# Antibody variants against a Tetragenococcus enzyme IIB component

Our target is the arabitol-specific phosphotransferase system enzyme IIB component from Tetragenococcus.

Target sequence: MKKTIVIACATGVATSTVIANRVEDLCKKNNIEYQLIQCKVPEVGSYEDRADLIITSGKSPRKFKAVTIKATSYITGINDEQTDKDIINALQDS

Starting antibody Fv, numbered sequentially along each chain: VH: QVQLVQSGAEVKKPGASVKVSCKASGYTFRVFYMNWVRQAPGQGLEWMGEIFADDGTTYYDEKFQGRVTMTRDTSISTAYMELSRLRSDDTAVYYCARTTARRSDGFAYWGQGTTVTVSS VL: DIQMTQSPSFLSASVGDRVTITCRASQSIDDYLAWYQQKPEKAPKRLIYKNKLDPSGVPSRFSGSGSGTEFTLTISSLQPEDFATYYCQQTDSDLYTFGQGTKLEIK

Modelled complex:
Amino acid sequence: MKKTIVIACATGVATSTVIANRVEDLCKKNNIEYQLIQCKVPEVGSYEDRADLIITSGKSPRKFKAVTIKATSYITGINDEQTDKDIINALQDS
Amino acid sequence: QVQLVQSGAEVKKPGASVKVSCKASGYTFRVFYMNWVRQAPGQGLEWMGEIFADDGTTYYDEKFQGRVTMTRDTSISTAYMELSRLRSDDTAVYYCARTTARRSDGFAYWGQGTTVTVSS
Amino acid sequence: DIQMTQSPSFLSASVGDRVTITCRASQSIDDYLAWYQQKPEKAPKRLIYKNKLDPSGVPSRFSGSGSGTEFTLTISSLQPEDFATYYCQQTDSDLYTFGQGTKLEIK
Repeated sequence: MKKTIVIACATGVATSTVIANRVEDLCKKNNIEYQLIQCKVPEVGSYEDRADLIITSGKSPRKFKAVTIKATSYITGINDEQTDKDIINALQDS
Repeated sequence: QVQLVQSGAEVKKPGASVKVSCKASGYTFRVFYMNWVRQAPGQGLEWMGEIFADDGTTYYDEKFQGRVTMTRDTSISTAYMELSRLRSDDTAVYYCARTTARRSDGFAYWGQGTTVTVSS
Repeated sequence: DIQMTQSPSFLSASVGDRVTITCRASQSIDDYLAWYQQKPEKAPKRLIYKNKLDPSGVPSRFSGSGSGTEFTLTISSLQPEDFATYYCQQTDSDLYTFGQGTKLEIK
């Protein structure tokens, strides 16, 4: 089943690209079919209803309608393997 | 497999507090909200509130604000609901429940329920 | 908050009947509605969410329809195991609310 993943970041392209690349690698390694949507945090409402997972670059400004994972570990390099596990498990939870 | 296993039945006197536990297994505890729902005898389901397991952020229904405290311990994948200043009309079965990844899809997983009896 | 009103509160029917239970919301909730079945002394079981069958193997005789403020749970051919209490729940707001329930009894 194809999963819709929303990556919500500030306007910085470099941060969004780092998170997106990591998420794509995780999906490929785990044989997860996916569609990736990258947007700004204020734009999440346009994609929220379609999302199986929302990934943010920082603390969420509000409660979203899908499981939301903060991926700051991919920027800091601290505890990034736990973030991998959290993402994979959320995507495989139906 | 997702399992939610709750603590056993409690008998309390008015004015006391009760703390119900819900131990989760089979999923990544810290990325989901845990919800609490109660059901008085012969009555319907009543949502009490929820807690985000990662950071402990809570949202309570107005009816229970000031009396309910929801907490969790991520090291043992366990959520707690404490209700204080108990009254006889707090007699109910208390459930923990979890949504799927899409929170708008409702509660796919339920604990077995914990009966709390409040009598003098 | 969003109030959910079910009708009827009690429904008496025979095996093989087509049964319809209605749920009304006090404001539009699009299709963000779930239906639960509860048997005595058991936790509720989700049957339907956003008019789709729960993937846990819920029988296809159950169906949900509606959007906005009016929603219907239909059982196309009632079976003995379907005698239970049914609840709707709005899932649009962060303050989830349930209908008061519909008890389905054997005629």

All the structures and binding effects here are computed rather than measured, and they may be mistaken.

## 1. Heavy T28I

We begin in CDR-H1, where heavy T28 rests against target D86 and hydrogen-bonds to target N89. The T28I candidate is built from the starting design, our current lead, and is predicted to be the weaker binder. Its placement is uncertain, but isoleucine has no hydroxyl, which may matter beside this polar helix.

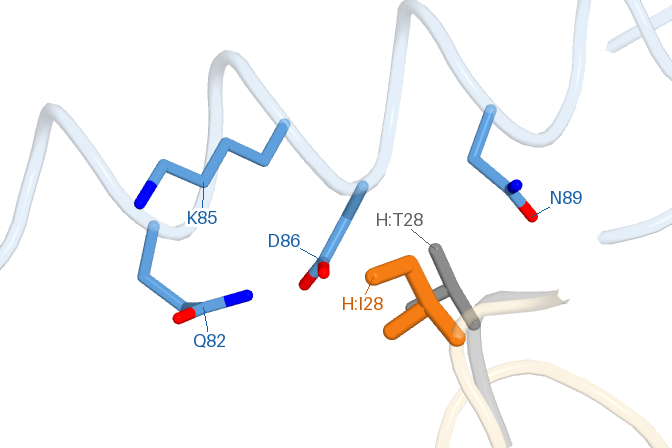
Heavy T28I, with the old side chain gray, the new one orange, and target Q82, K85, D86 and N89 blue. Here and below, any dashes link polar atoms that lie close in one sampled model; the text counts only contacts that most of the models share.

## 2. Heavy F32W

Further along that loop, heavy F32 lies against target V67 and D93. Compared with the current lead, F32W is predicted to reduce affinity. We get no reliable bound structure; perhaps the larger ring does not fit.

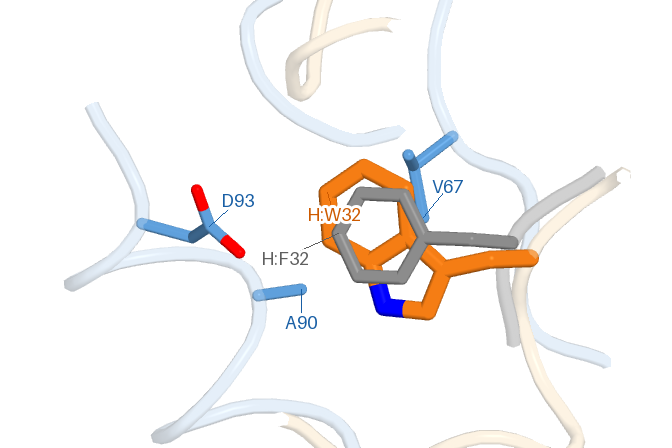
Heavy F32W beside target V67, A90 and D93.

## 3. Heavy Y33L, E50W, R102W and R103E

Heavy Y33 touches target K63, and heavy E50 forms a salt bridge with it. In CDR-H3, R102 pairs with target D52, while R103 hydrogen-bonds to the backbone of target F64 and K65. Our prediction for this set: strongly affinity-reducing. The new contacts are unresolved, though giving up salt bridges at both K63 and D52 is a plausible cost.

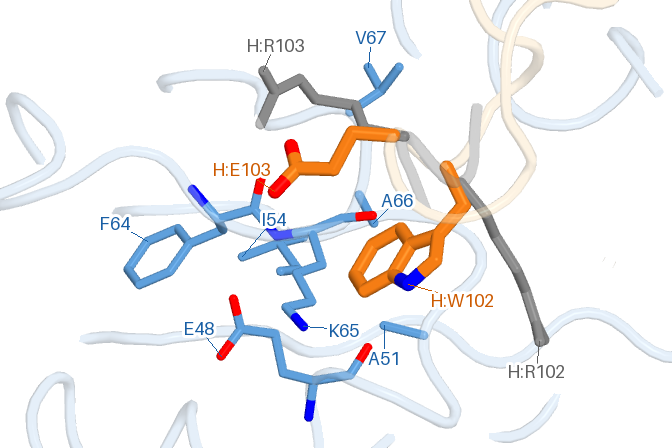
Heavy R102W and R103E, laid onto the earlier design's pose, near target A51, F64, K65 and A66.

## 4. Heavy Y33F, R102N and R103Q; light D92L

This candidate alters the same heavy tyrosine and arginines in the current lead, plus light D92, which holds target K65 through a salt bridge and a backbone hydrogen bond. It is modelled as much the weaker binder, with no dependable geometry. Asparagine and glutamine can still hydrogen-bond, but may lack the reach and charge needed here.

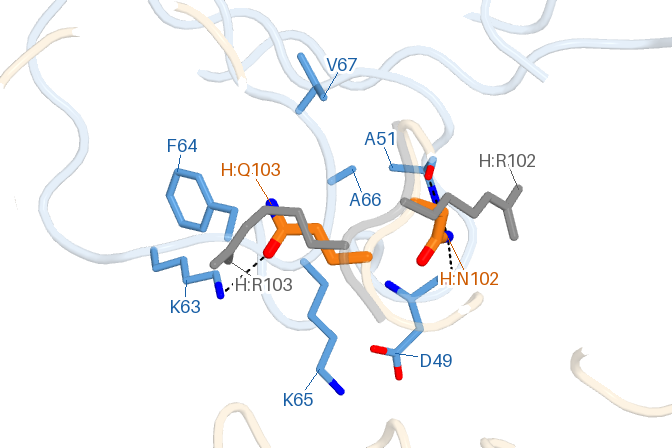
Heavy R102N and R103Q with target D49, A51 and K63 through V67.

## 5. Heavy Y33R, E50D, R98P and R102Y

Heavy Y33 and E50 meet target K63, while heavy R98 and R102 pair with target D93 and D52, respectively. These replacements are predicted to reduce affinity sharply. We cannot place the candidate with confidence, but both arginine pairings are forfeited, and proline could distort the base of CDR-H3.

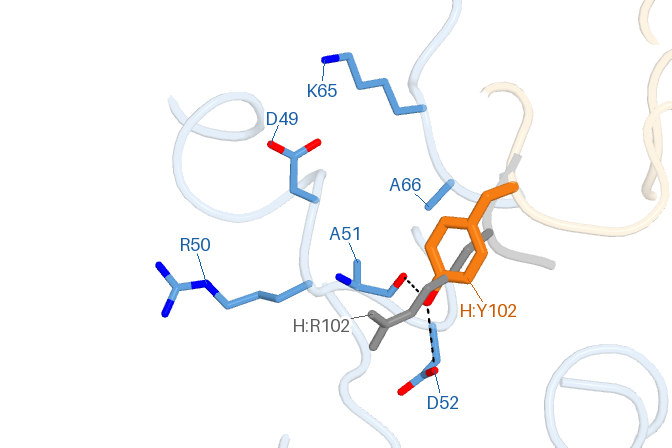
Heavy R102Y near target D49, R50, A51 and D52.

## 6. Heavy T28L; light D92G and D94T

Heavy T28 touches target D86 and N89, and in CDR-L3, D92 and D94 meet target K65 and K63. The computed verdict: affinity-reducing, so the starting design remains our lead. The binding arrangement is unclear, though removing acids beside those lysines probably weakens their attraction.

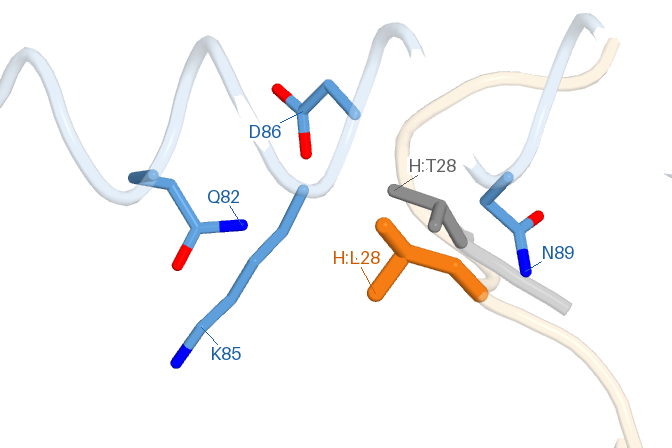
Heavy T28L with target Q82, K85, D86 and N89.

## 7. Heavy T28I, Y33E, F52R and Y59E

Heavy T28 sits on the target helix at D86 and N89, heavy Y33 and Y59 lean on target K63, and heavy F52 just grazes target T68. Built from the current lead, this candidate is predicted to be by far the stronger binder. We carry all four replacements forward.

Heavy I28 now lies against target K85, D86 and N89, with a backbone hydrogen bond to N89. Heavy E33 has no lasting contact, and heavy R52 and E59 only brush the target. Elsewhere, heavy R30 reaches target Q82 and heavy R103 bonds to the backbone of target A66, while heavy V31 leaves target V67 and I69.

Added negative charge near K63 might help, but the contacts don't clearly explain so large a gain. Remember that T28I alone ranks lower, so we cannot simply credit the isoleucine.

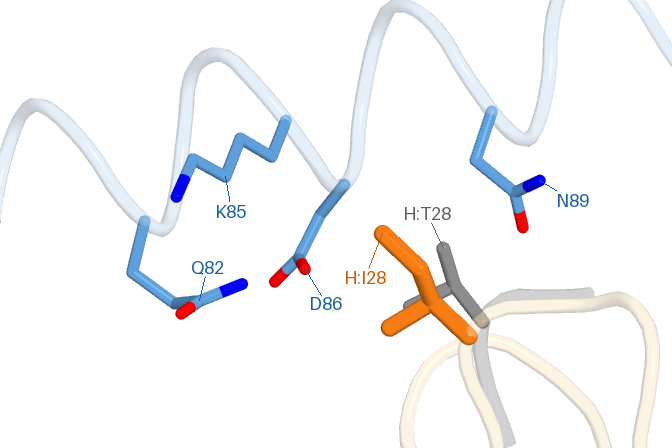
Heavy T28I alongside target Q82, K85, D86 and N89.

## 8. Heavy S104T

In CDR-H3, heavy S104 scarcely reaches target K65. Compared with the current lead, S104T is predicted to enhance affinity, and it stays. Threonine settles against K65. Since this is a lone replacement, we can assign it the gain: its extra methyl probably meets the lysine's hydrocarbon stem while the hydroxyl is preserved.

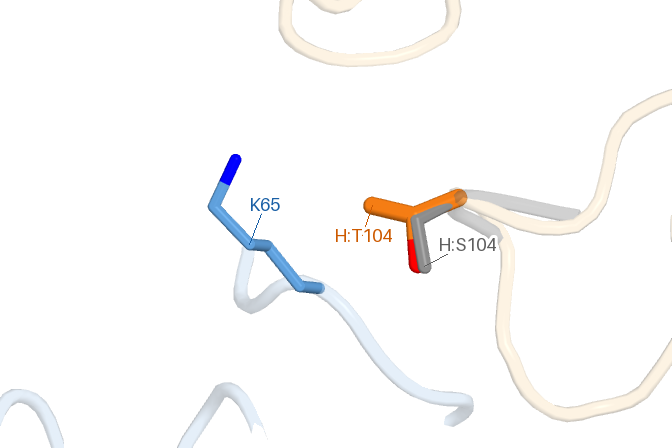
Heavy S104T next to target K65.

## 9. Heavy I28L, E50D and A101K

Heavy I28 touches target K85 and N89, and heavy E50 pairs with target K63. Heavy A101 nestles against target V67, their backbones hydrogen-bonded. The prediction: strongly affinity-reducing.

Heavy L28 loses the backbone bond to N89, while heavy D50 keeps the salt bridge. Heavy K101 adds bonds to the backbone of target A90 and D93, but approaches the positive target K3. Heavy R30 and F32 also lose contacts. Repulsion and a disturbed CDR-H1 may outweigh the additions, even a new salt bridge from heavy D55 to target K70.

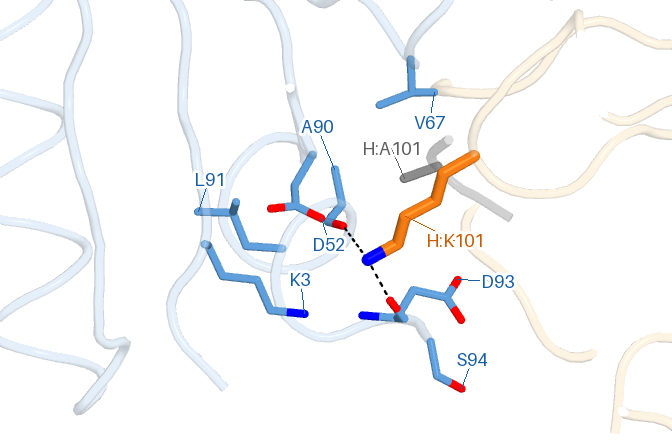
Heavy A101K among target K3, V67, A90, D93 and S94.

## 10. Heavy E33Y and R52D; light D30K

Heavy E33 and R52 only skim target K63 and T68, and light D30, in CDR-L1, has no stable partner. This candidate is expected to be the stronger binder, and it becomes the current lead.

The restored heavy Y33 rests on K63, which now also pairs with heavy E59. Heavy D52 makes no persistent contact. Light K30 forms a salt bridge with target D49, despite lying near target K65. Better charge pairing plausibly offsets some lost contacts at heavy R30 and R103, though no single replacement can claim the gain.

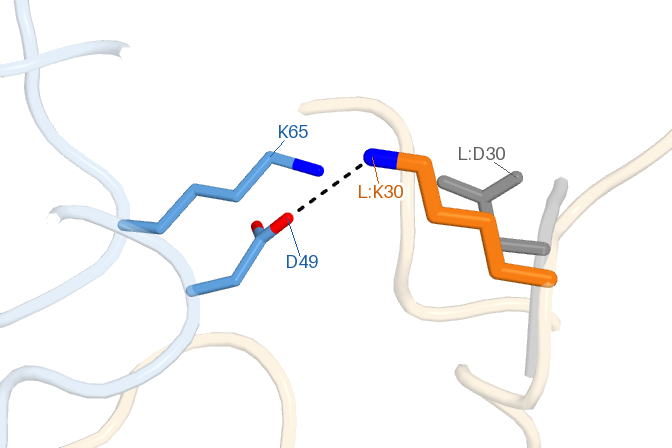
Light D30K with target D49 and K65.

## 11. Heavy R30H, Y33E and R103Y; light K30Y

Heavy R30 pairs with target D86, and light K30 with target D49. Heavy Y33 touches target K63, and heavy R103 runs along target K63 to A66. Together, the replacements are predicted to reduce affinity greatly. No trustworthy structure emerges. Because heavy E33 also appears in an earlier lead, the loss of the positive side chains seems the likelier cause.

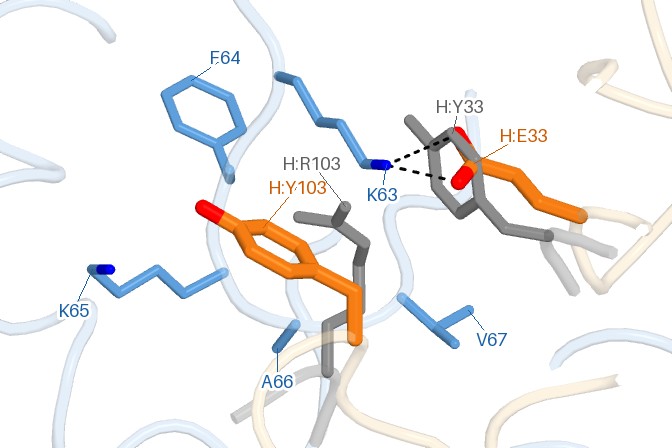
Heavy R103Y and Y33E with target K63 through V67.

## 12. Heavy R98H, A101W and R103L

Within CDR-H3, R98 pairs with target D93, A101 meets target V67, and R103 bonds to the neighboring target backbone. The computed verdict: strongly affinity-reducing. Without a settled structure, we can only suspect that tryptophan crowds the closely paired backbones while the other replacements sacrifice polar contacts.

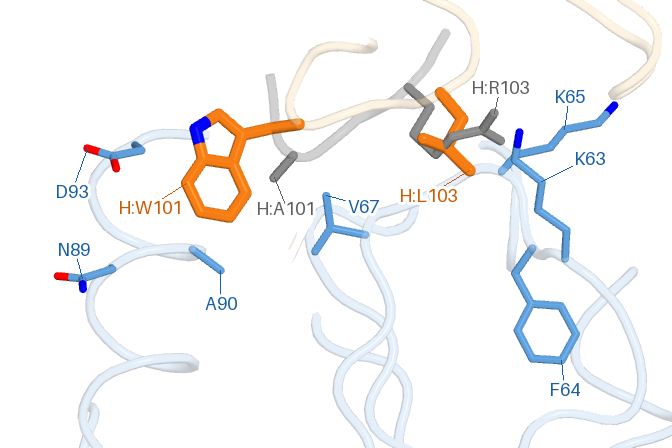
Heavy A101W and R103L near target K63, K65, V67 and D93.

## 13. Heavy I28L, T100Y and A101L; light D92W

Heavy I28 rests on target K85 and N89, heavy T100 grazes target V67, D93 and S94, heavy A101 meets V67, and light D92 holds target K65. Against the current lead, this candidate is modelled as much the weaker binder. Its contacts are uncertain; extra bulk in CDR-H3 and the missing light-chain acid could both contribute.

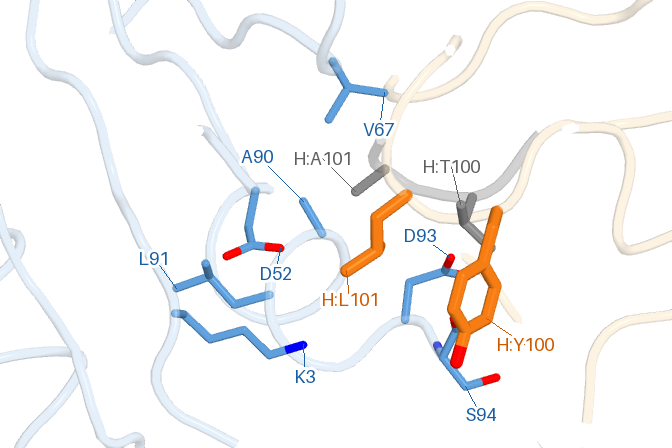
Heavy A101L and T100Y, overlaid on the earlier design's pose, near target V67, A90, D93 and S94.

## 14. Heavy I28L and F32Y; light K30G and D94T

Heavy I28 bonds through its backbone to target N89, and heavy F32 touches target V67 and D93. Light K30 and D94 pair with target D49 and K63. This set is predicted to reduce affinity steeply.

Heavy Y32 and Y109 gain hydrogen bonds to D93, and heavy L28 stays on the helix without its backbone bond. Both light-chain salt bridges disappear, as does the backbone bond from light D92 to target K65. Those losses probably outweigh the new bonds.

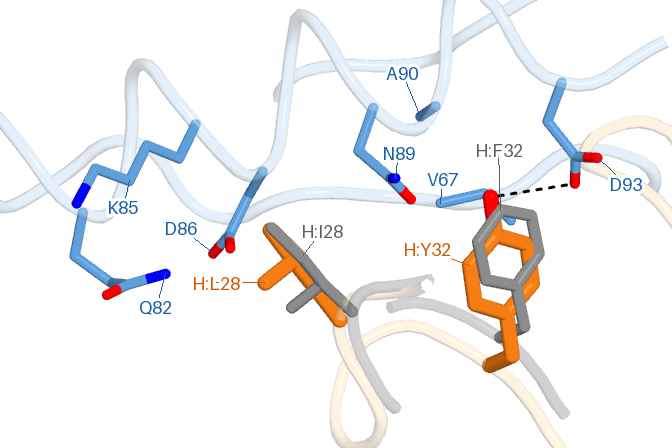
Heavy I28L and F32Y with target V67, K85, D86, N89 and D93.

## 15. Heavy Y33Q and R102D; light K30H and D94E

Heavy Y33 and light D94 contact target K63, heavy R102 pairs with target D52, and light K30 with target D49. Our prediction: strongly affinity-reducing. The complex is poorly defined, but an acid at heavy position 102 could turn attraction to target D52 into repulsion.

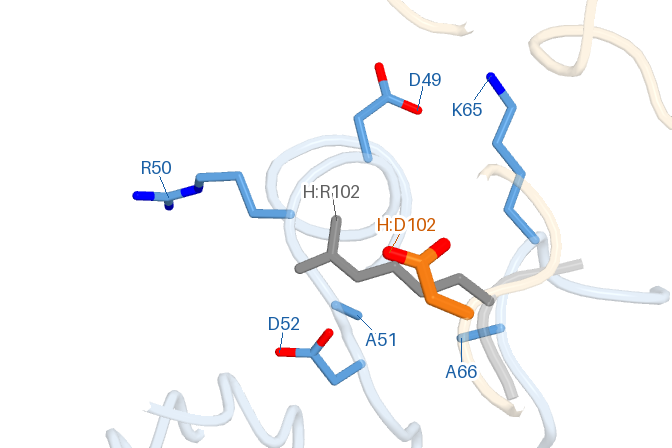
Heavy R102D beside target D49, R50, A51 and D52.

## 16. Heavy E59D and R102F; light Y32G and D92G

Heavy E59, heavy R102 and light D92 form salt bridges with target K63, D52 and K65, respectively, and light Y32 hydrogen-bonds to target D49. Built from the current lead, this candidate is predicted to be by far the weaker binder. We cannot tell how it sits, but it likely leaves this charged surface short of partners.

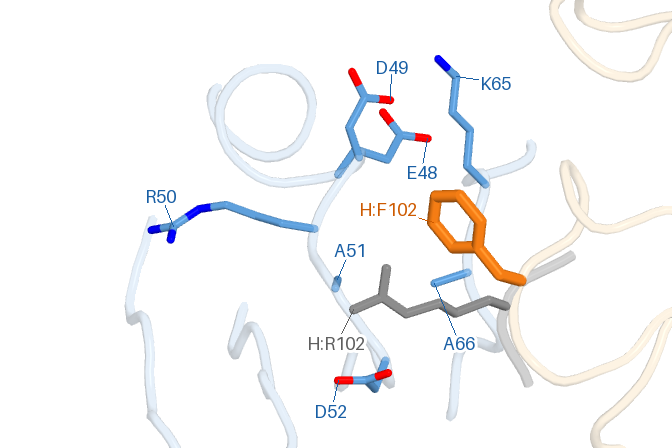
Heavy R102F near target D49, R50, D52 and K65.

## What the predictions favor

The best design is candidate 10, predicted to bind far better than the start. It carries heavy T28I, F52D, Y59E and S104T, plus light D30K.

Final sequence: VH: QVQLVQSGAEVKKPGASVKVSCKASGYIFRVFYMNWVRQAPGQGLEWMGEIDADDGTTEYDEKFQGRVTMTRDTSISTAYMELSRLRSDDTAVYYCARTTARRTDGFAYWGQGTTVTVSS VL: DIQMTQSPSFLSASVGDRVTITCRASQSIKDYLAWYQQKPEKAPKRLIYKNKLDPSGVPSRFSGSGSGTEFTLTISSLQPEDFATYYCQQTDSDLYTFGQGTKLEIK

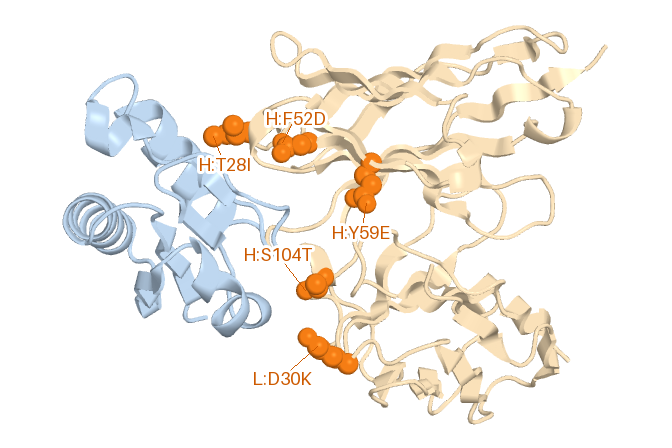
The final complex, with the target pale blue, the binder pale orange, and side chains that differ from the start as orange spheres.

So what does this target want? The predictions favor a CDR-H3 that follows the target's loop backbone, with a small A101, arginines at 102 and 103, and threonine at 104. Every candidate replacing heavy A101, R102 or R103 fares far worse, though always alongside other replacements.

Around that core, they favor complementary charges. Heavy E50, heavy E59 and light D94 surround target K63, together with the ring of heavy Y33, while light D92 meets target K65. Heavy R30, heavy R98 and light K30 answer target D86, D93 and D49, with light Y32 also bonding to D49. In CDR-H1, they favor phenylalanine at 32, and isoleucine at 28 only in combination.

They argue against adding bulk at heavy 32 or 101, putting leucine at heavy 28, and stripping away charged partners, even when new hydrogen bonds appear elsewhere.